# Substitutions in a nanobody against a putative esterase/lipase

The target is a putative esterase/lipase from the Terrabacteria group.

Target sequence, possibly a single domain: MNAHSILPGAEPFFFEGNEVGVLVSHGFTGTTQSVRFLGEVLAQKGGFTVIGPRLKGHGTTPQDMAESTAADWIASVEDAMQTLQKRCKKLFITGL

Starting nanobody, numbered sequentially along the chain: QVQLVETGGGLVQAGGSLRLSCAASGNTSGITRMGWYRQAPGKQRELVAAIMSSGRPNYADSVQGRFTISRDNAKNAVYLQMNSLTPEDTAVYFCNAEDVLRRLRGDDYEYWGQGTQVTVSS

This is the structural model for those sequences.
């Protein structure tokens, strides 16, 4: 359970498109806000299915960040990848 | 909170057809994928067919060409037309729905119906 509220603009995003999936990851010093425009362009111009996970501990509070680990961050990306795998036949990852 | 209710299961002779229906109720606006899984005695639950909100379907190899999934987004319903049934299709069929944004927020995101029995006799 995550007791920390997600900051405005740091919400995860998902844009349903075709069978080509793109995971757009933000950096561990940022939030989904830093990559949202890229995600939108990929979905709108490329027609791709796009997912933008929020890394655990990011986009909330410094305490939440301090309580999270690199394993948590990797798990956030893996969970998003599993979501794409159910929906898409080709997967790509990009990020900052 | 989403509830899924299946109908249409039953007993049918080999070569016959059945149509399964699943209606979703509750907070359904975030559902992106609906579908059908089945579980035969002694086997693991397996995907039968899934359909995206766009209408794009995906089928297990064992049912390709015989089963057709469709979706009515306005009614929040998914349907499975099952033709050319064989005894190997005998299973409990479960309706499934997923909400991707809830998954990404770490919330409960996956919903299952209670299942409906399909039995194909020879």
């Amino acid at each position: 359970m995550n007791a920390h509220s997600i900051l405005p603009g740091a919400e995860p995003f998902f844009f349903e498109g075709n069978e080509v999936g793109v995971l757009v990851s933000h950096g561990f010093t940022g939030t989904t806000q830093s990559v949202r425009f890229l995600g939108e362009v990929l979905a709108q111009k490329g027609g791709f299915t796009v997912i933008g996970p929020r890394l655990k501990g990011h986009g909330t509070t410094p305490q939440d960040m301090a309580e999270s680990t690199a394993a948590d961050w990797i798990a956030s990306v893996e969970d998003a990848m599993q979501t794409l795998q159910k929906r898409c036949k080709k997967l790509f990852i990009t990020g900052l | 909170q989403v509830q899924l209710v299946e109908t249409g299961g039953g007993l049918v002779q080999a070569g016959g057809s059945l149509r399964l229906s699943c209606a979703a109720s509750g907070n359904t606006s975030g559902i992106t994928r609906m579908g059908w899984y089945r579980q035969a005695p002694g086997k693991q639950r397996e995907l039968v067919a899934a359909i995206m909100s766009s209408g794009r379907p995906n089928y297990a190899d064992s049912v390709q060409g015989r089963f057709t999934i469709s979706r009515d987004n306005a009614k929040n319903a998914v349907y499975l037309q099952m033709n050319s049934l064989t005894p190997e299709d005998t299973a409990v069929y479960f309706c499934n729905a997923e909400d991707v944004l809830r998954r990404l927020r770490g919330d409960d995101y996956e919903y299952w119906g209670q299942g409906t029995q399909v039995t194909v006799s020879s």

All structures and binding outcomes here are computed predictions, not measurements.

Step 1. Problem: What does R56E do in the binder's CDR2? Solution: Predicted binding is much weaker, so the starting design remains the reference. R56 hydrogen-bonds to the backbone of target N18 and R87 and rests against N18 and E19, whereas the variant cannot be placed reliably. Glutamate cannot donate those bonds and probably repels target E19.

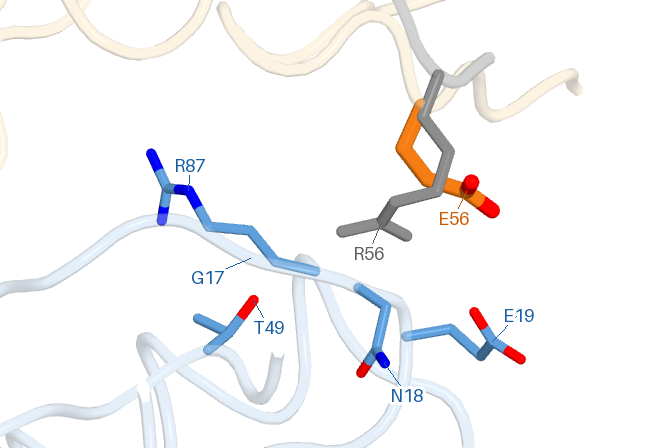
R56E near target G17, N18, E19 and R87, with the old side chain gray, the new one orange and target residues blue. Dashes in these pictures mark polar contacts in a single prediction; the description keeps to bonds found in a majority of the models.

Step 2. Problem: How does R33Y in CDR1 fare? Solution: It is expected to enhance affinity and becomes the new reference. Arginine touches target R87 but holds a positive charge close to target K86. Tyrosine lies against both, plausibly keeping the packing without the repulsion. Binder N58 and Y59 gain contacts, while V100, L101 and R105 lose some.

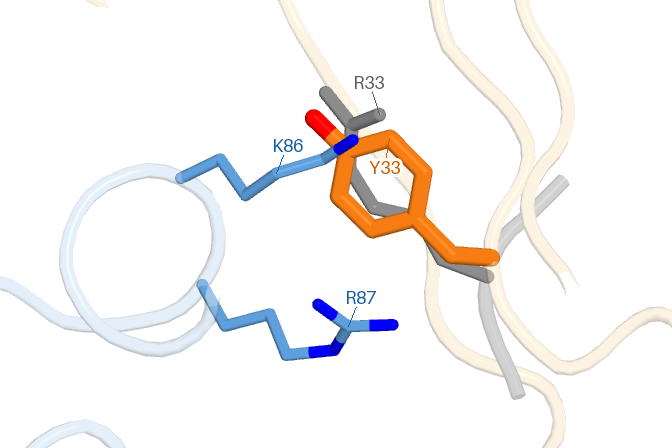
R33Y beside target K86 and R87.

Step 3. Problem: What about T32D, next door? Solution: The variant is predicted to bind more tightly, and the reference now carries both Y33 and D32. Threonine only grazes target R87 at this stage, while aspartate forms a salt bridge with it, the likely source of the gain. Binder Y37 and N96 also reach target K86, and binder S54 bonds to target E16, although binder N58 and D61 lose contacts.

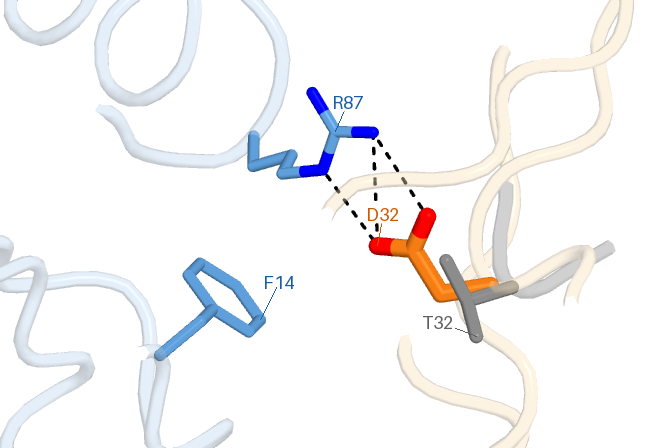
T32D with target F14 and R87.

Step 4. Problem: What follows from S53R in CDR2? Solution: Predicted binding is about the same, and the reference stands. Serine hydrogen-bonds to target E16, which arginine merely brushes. An opposite charge nearby does not guarantee a salt bridge.

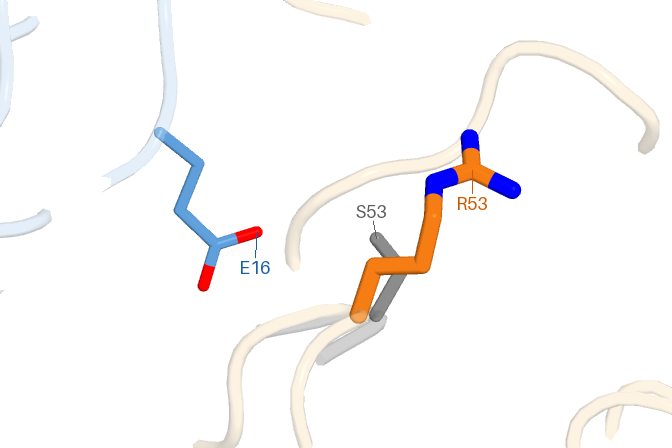
S53R next to target E16.

Step 5. Problem: What happens when E98D shortens an acid in CDR3? Solution: The substitution is computed to be unfavorable and is dropped. Both acids form salt bridges with target K86 and R87, but only glutamate also packs against K86. Its extra methylene seems to matter, and a regained bridge from binder D61 to target K89 does not compensate.

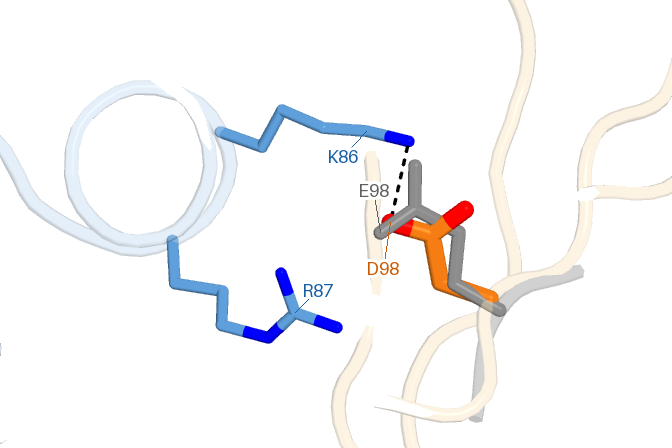
E98D with target K86 and R87.

Step 6. Problem: How does CDR2 respond to S54H? Solution: Expected affinity hardly moves, so serine stays. Histidine leans on target E16 and bonds to it through the backbone, replacing serine's hydrogen bond. Binder S53 adds a backbone bond to the same glutamate while binder Y37 leaves target K86, apparently an even trade.

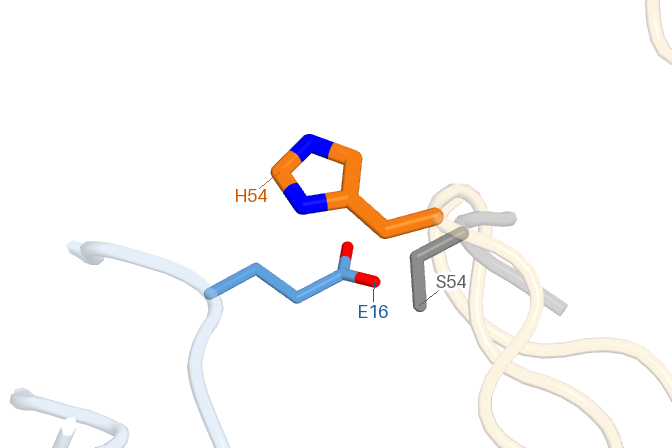
S54H beside target E16.

Step 7. Problem: What is the effect of L104Y in CDR3? Solution: The variant is predicted to bind far more weakly, and leucine is retained. Either residue sits against target P12 and I51, but with tyrosine, binder V100 and R103 lose their packing against target R87 and T83, respectively. The larger ring may fit this hydrophobic patch only by displacing the loop.

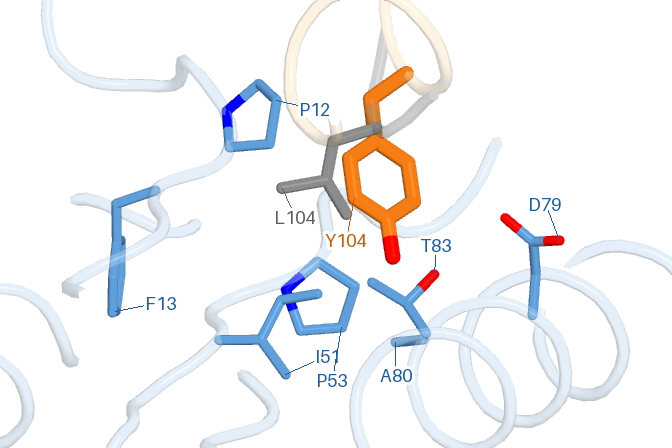
L104Y among target P12, F13, I51, P53, D79 and T83.

Step 8. Problem: Does R105K in CDR3 change anything? Solution: It is computed to be neutral and is not adopted. Arginine just skims target P12, and lysine finds no lasting partner, so there appears to be little at stake.

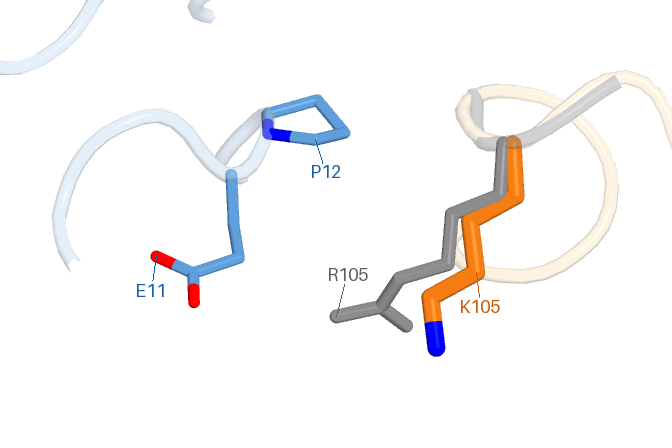
R105K near target E11 and P12.

Step 9. Problem: What comes of N96L at the base of CDR3? Solution: Predicted binding is essentially unchanged, and asparagine stays. Its hydrogen bond to target K86 gives way to a faint touch, and binder Y37 loses that lysine too. New contacts, including a salt bridge from binder R105 to target E11, may offset the losses.

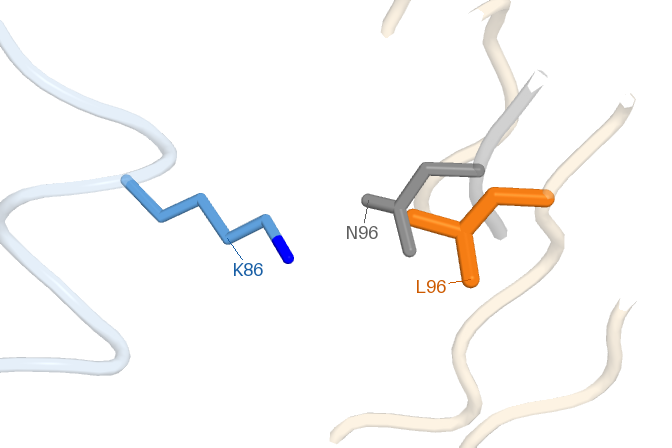
N96L beside target K86.

Step 10. Problem: Where does Y59H in CDR2 lead? Solution: No real change in affinity is expected, and the reference holds. Both rings make only glancing contact with target K89, which suggests a peripheral position.

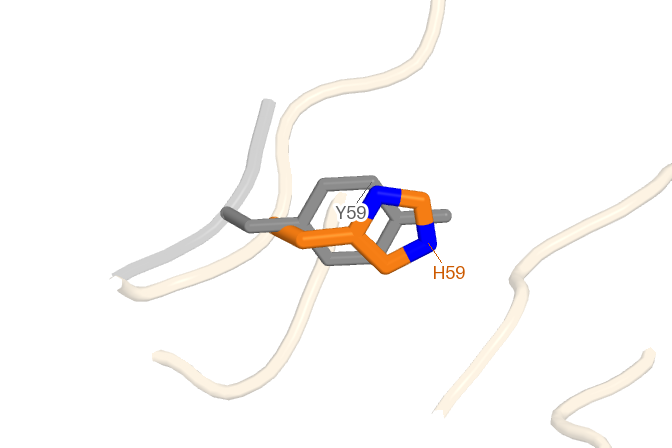
Y59H, with no target residue near enough to draw.

Step 11. Problem: What does a positive charge do in S54R? Solution: The variant is predicted to bind about as tightly as the reference and is set aside. Arginine replaces serine's hydrogen bond to target E16 with packing and backbone-mediated bonds, but forms no salt bridge. As with histidine, binder S53 gains a bond and binder Y37 loses its contact.

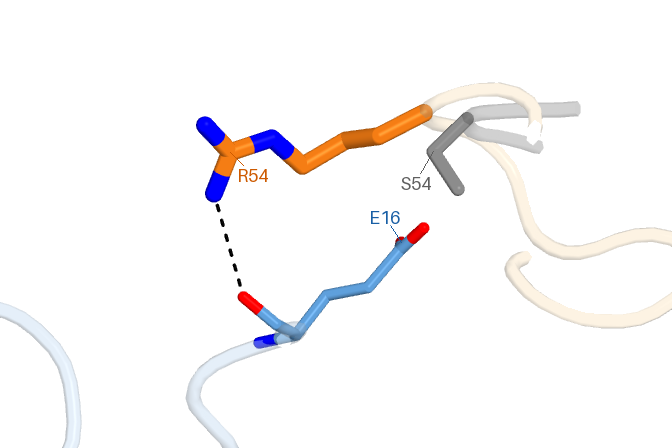
S54R next to target E16.

Step 12. Problem: How does an aromatic ring fare in CDR1, with D32F? Solution: It is expected to reduce affinity sharply, so D32 remains. Phenylalanine settles against target F14 but gives up the salt bridge to target R87, while binder Y37 and N96 let go of target K86. Hydrophobic contact seems a poor replacement for this charge pair.

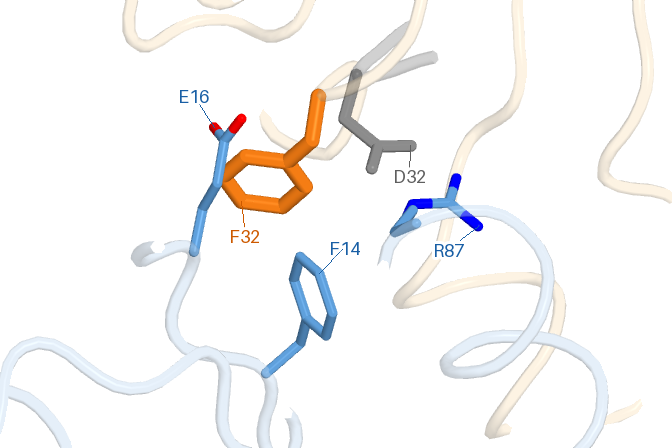
D32F with target F14, E16 and R87.

Step 13. Problem: What if Y33Q swaps a ring for an amide? Solution: Predicted binding is much weaker, and tyrosine is kept. Glutamine still touches target R87 but not K86, and binder E98 also stops packing against that lysine. The smaller side chain probably cannot cover both basic residues.

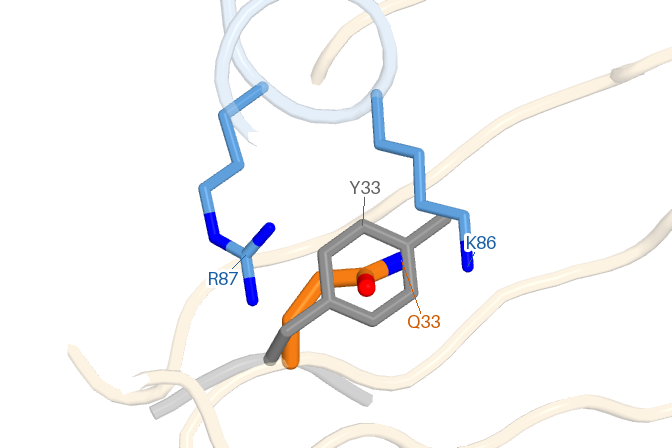
Y33Q beside target K86 and R87.

Step 14. Problem: What does the charge reversal E98K do? Solution: It is computed to be highly unfavorable and is discarded. Glutamate pairs with target K86 and R87, whereas the lysine variant has no dependable binding geometry. Repulsion in place of those salt bridges is the likely cause.

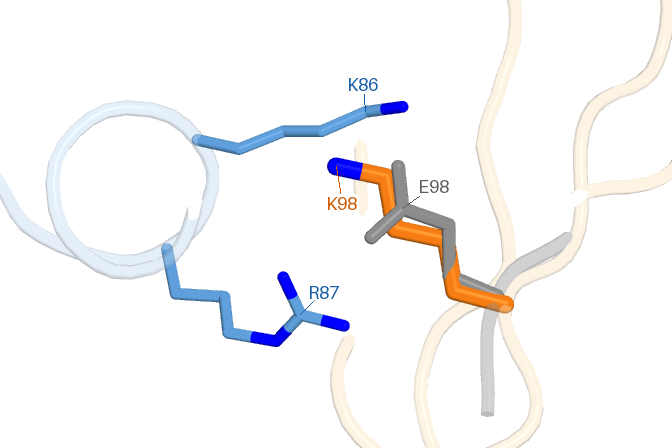
E98K laid onto the reference pose, with target K86 and R87.

Step 15. Problem: How does M52D play out in CDR2? Solution: A large loss of affinity is expected, so methionine stays. It nestles against target E16 and R87, while aspartate keeps only E16 and brings a like charge beside it. Repulsion and lost packing probably both contribute, and binder S54 and N96 lose their hydrogen bonds as well.

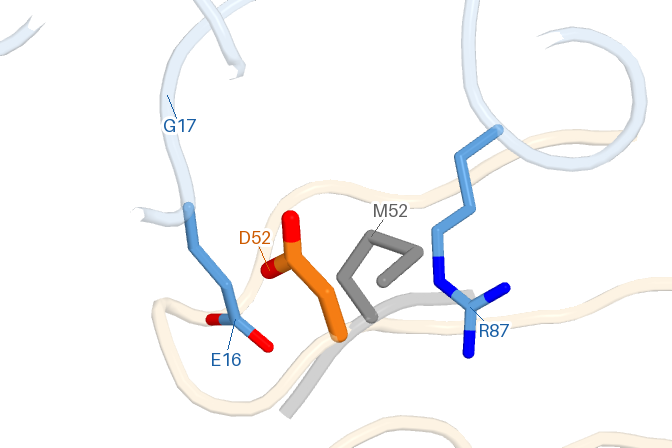
M52D near target E16, G17 and R87.

Step 16. Problem: What does D32Y bring to CDR1? Solution: This variant is predicted to bind much more weakly and is not kept. Tyrosine lies against target F14 and E16, but the bridge to R87 disappears, along with hydrogen bonds from binder S54 to target E16 and binder R56 to target G17. As with phenylalanine, added bulk may compound the missing charge.

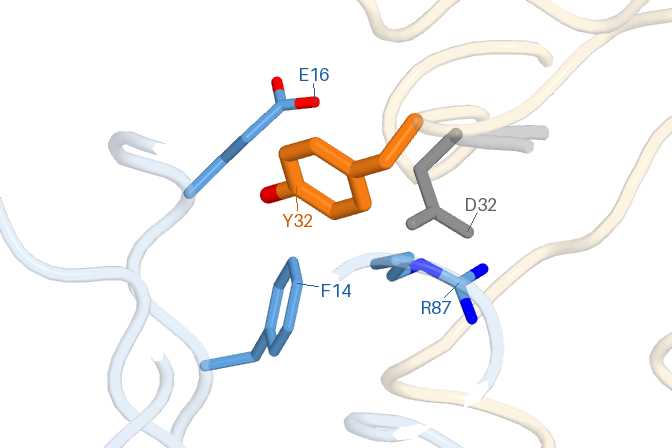
D32Y with target F14, E16 and R87.

Step 17. Problem: What happens when Y33R restores the starting residue? Solution: Predicted binding is about level, and Y33 stays. Arginine again puts its charge near target K86, but now spans both K86 and R87, as tyrosine does and glutamine does not. The contrast with step 2 may reflect binder D32, whose negative charge could soften the repulsion.

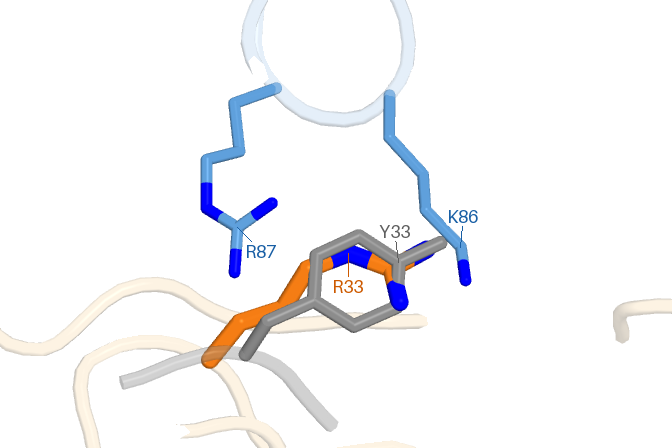
Y33R beside target K86 and R87.

Step 18. Problem: What does trimming a CDR3 side chain with L101A do? Solution: The computed effect is neutral, leaving the reference as it is. Leucine has only a marginal contact with target F14 and alanine has no stable one, so this side chain probably contributes little.

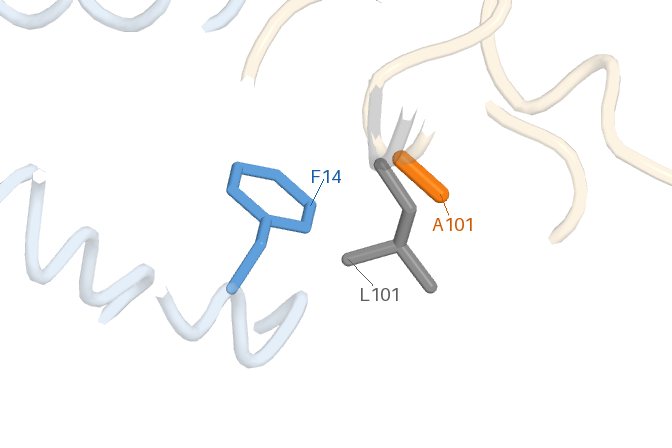
L101A near target F14.

Step 19. Problem: How does an uncharged polar residue compare, in D32Q? Solution: It is expected to reduce affinity, and aspartate is retained. Glutamine hydrogen-bonds to target E16 and R87 instead of forming the salt bridge, and binder Y37 and N96 lose target K86. Keeping a polar link to target R87 may explain why it costs less than either aromatic residue.

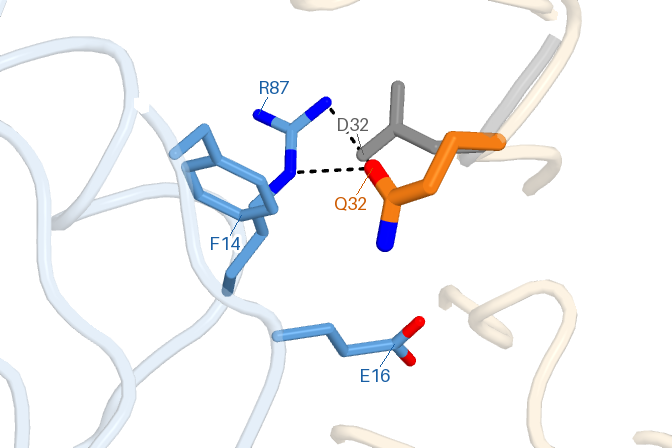
D32Q with target F14, E16 and R87.

The best design overall carries T32D and R33Y. Its predicted binding is much stronger than that of the starting nanobody, with moderate confidence in the modelled interface.

Final sequence: QVQLVETGGGLVQAGGSLRLSCAASGNTSGIDYMGWYRQAPGKQRELVAAIMSSGRPNYADSVQGRFTISRDNAKNAVYLQMNSLTPEDTAVYFCNAEDVLRRLRGDDYEYWGQGTQVTVSS

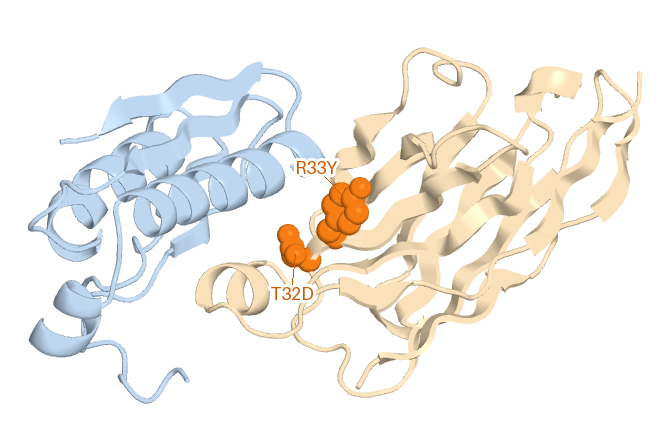
The final complex, with the target pale blue, the binder pale orange and the T32D and R33Y side chains as orange spheres.

## What this target wants from a binder

The predictions favor a binder that meets target K86 and R87 with both negative charge and packing. That means aspartate at binder position 32, glutamate in preference to aspartate at 98, and a side chain at 33 that spans both target residues. Tyrosine does this, and arginine is comparable once D32 is present.

Along target E16 to E19, they favor the binder's uncharged M52 and its R56, which donates hydrogen bonds to the target backbone. Against target P12 and I51, they favor leucine at binder position 104. The substitutions tried at binder positions 53, 54, 59, 96, 101 and 105 make little predicted difference.

The binder changes to avoid, on these predictions, are charge reversal at 56 or 98, an acid at 52, an aromatic residue or glutamine at 32, glutamine at 33 and tyrosine at 104.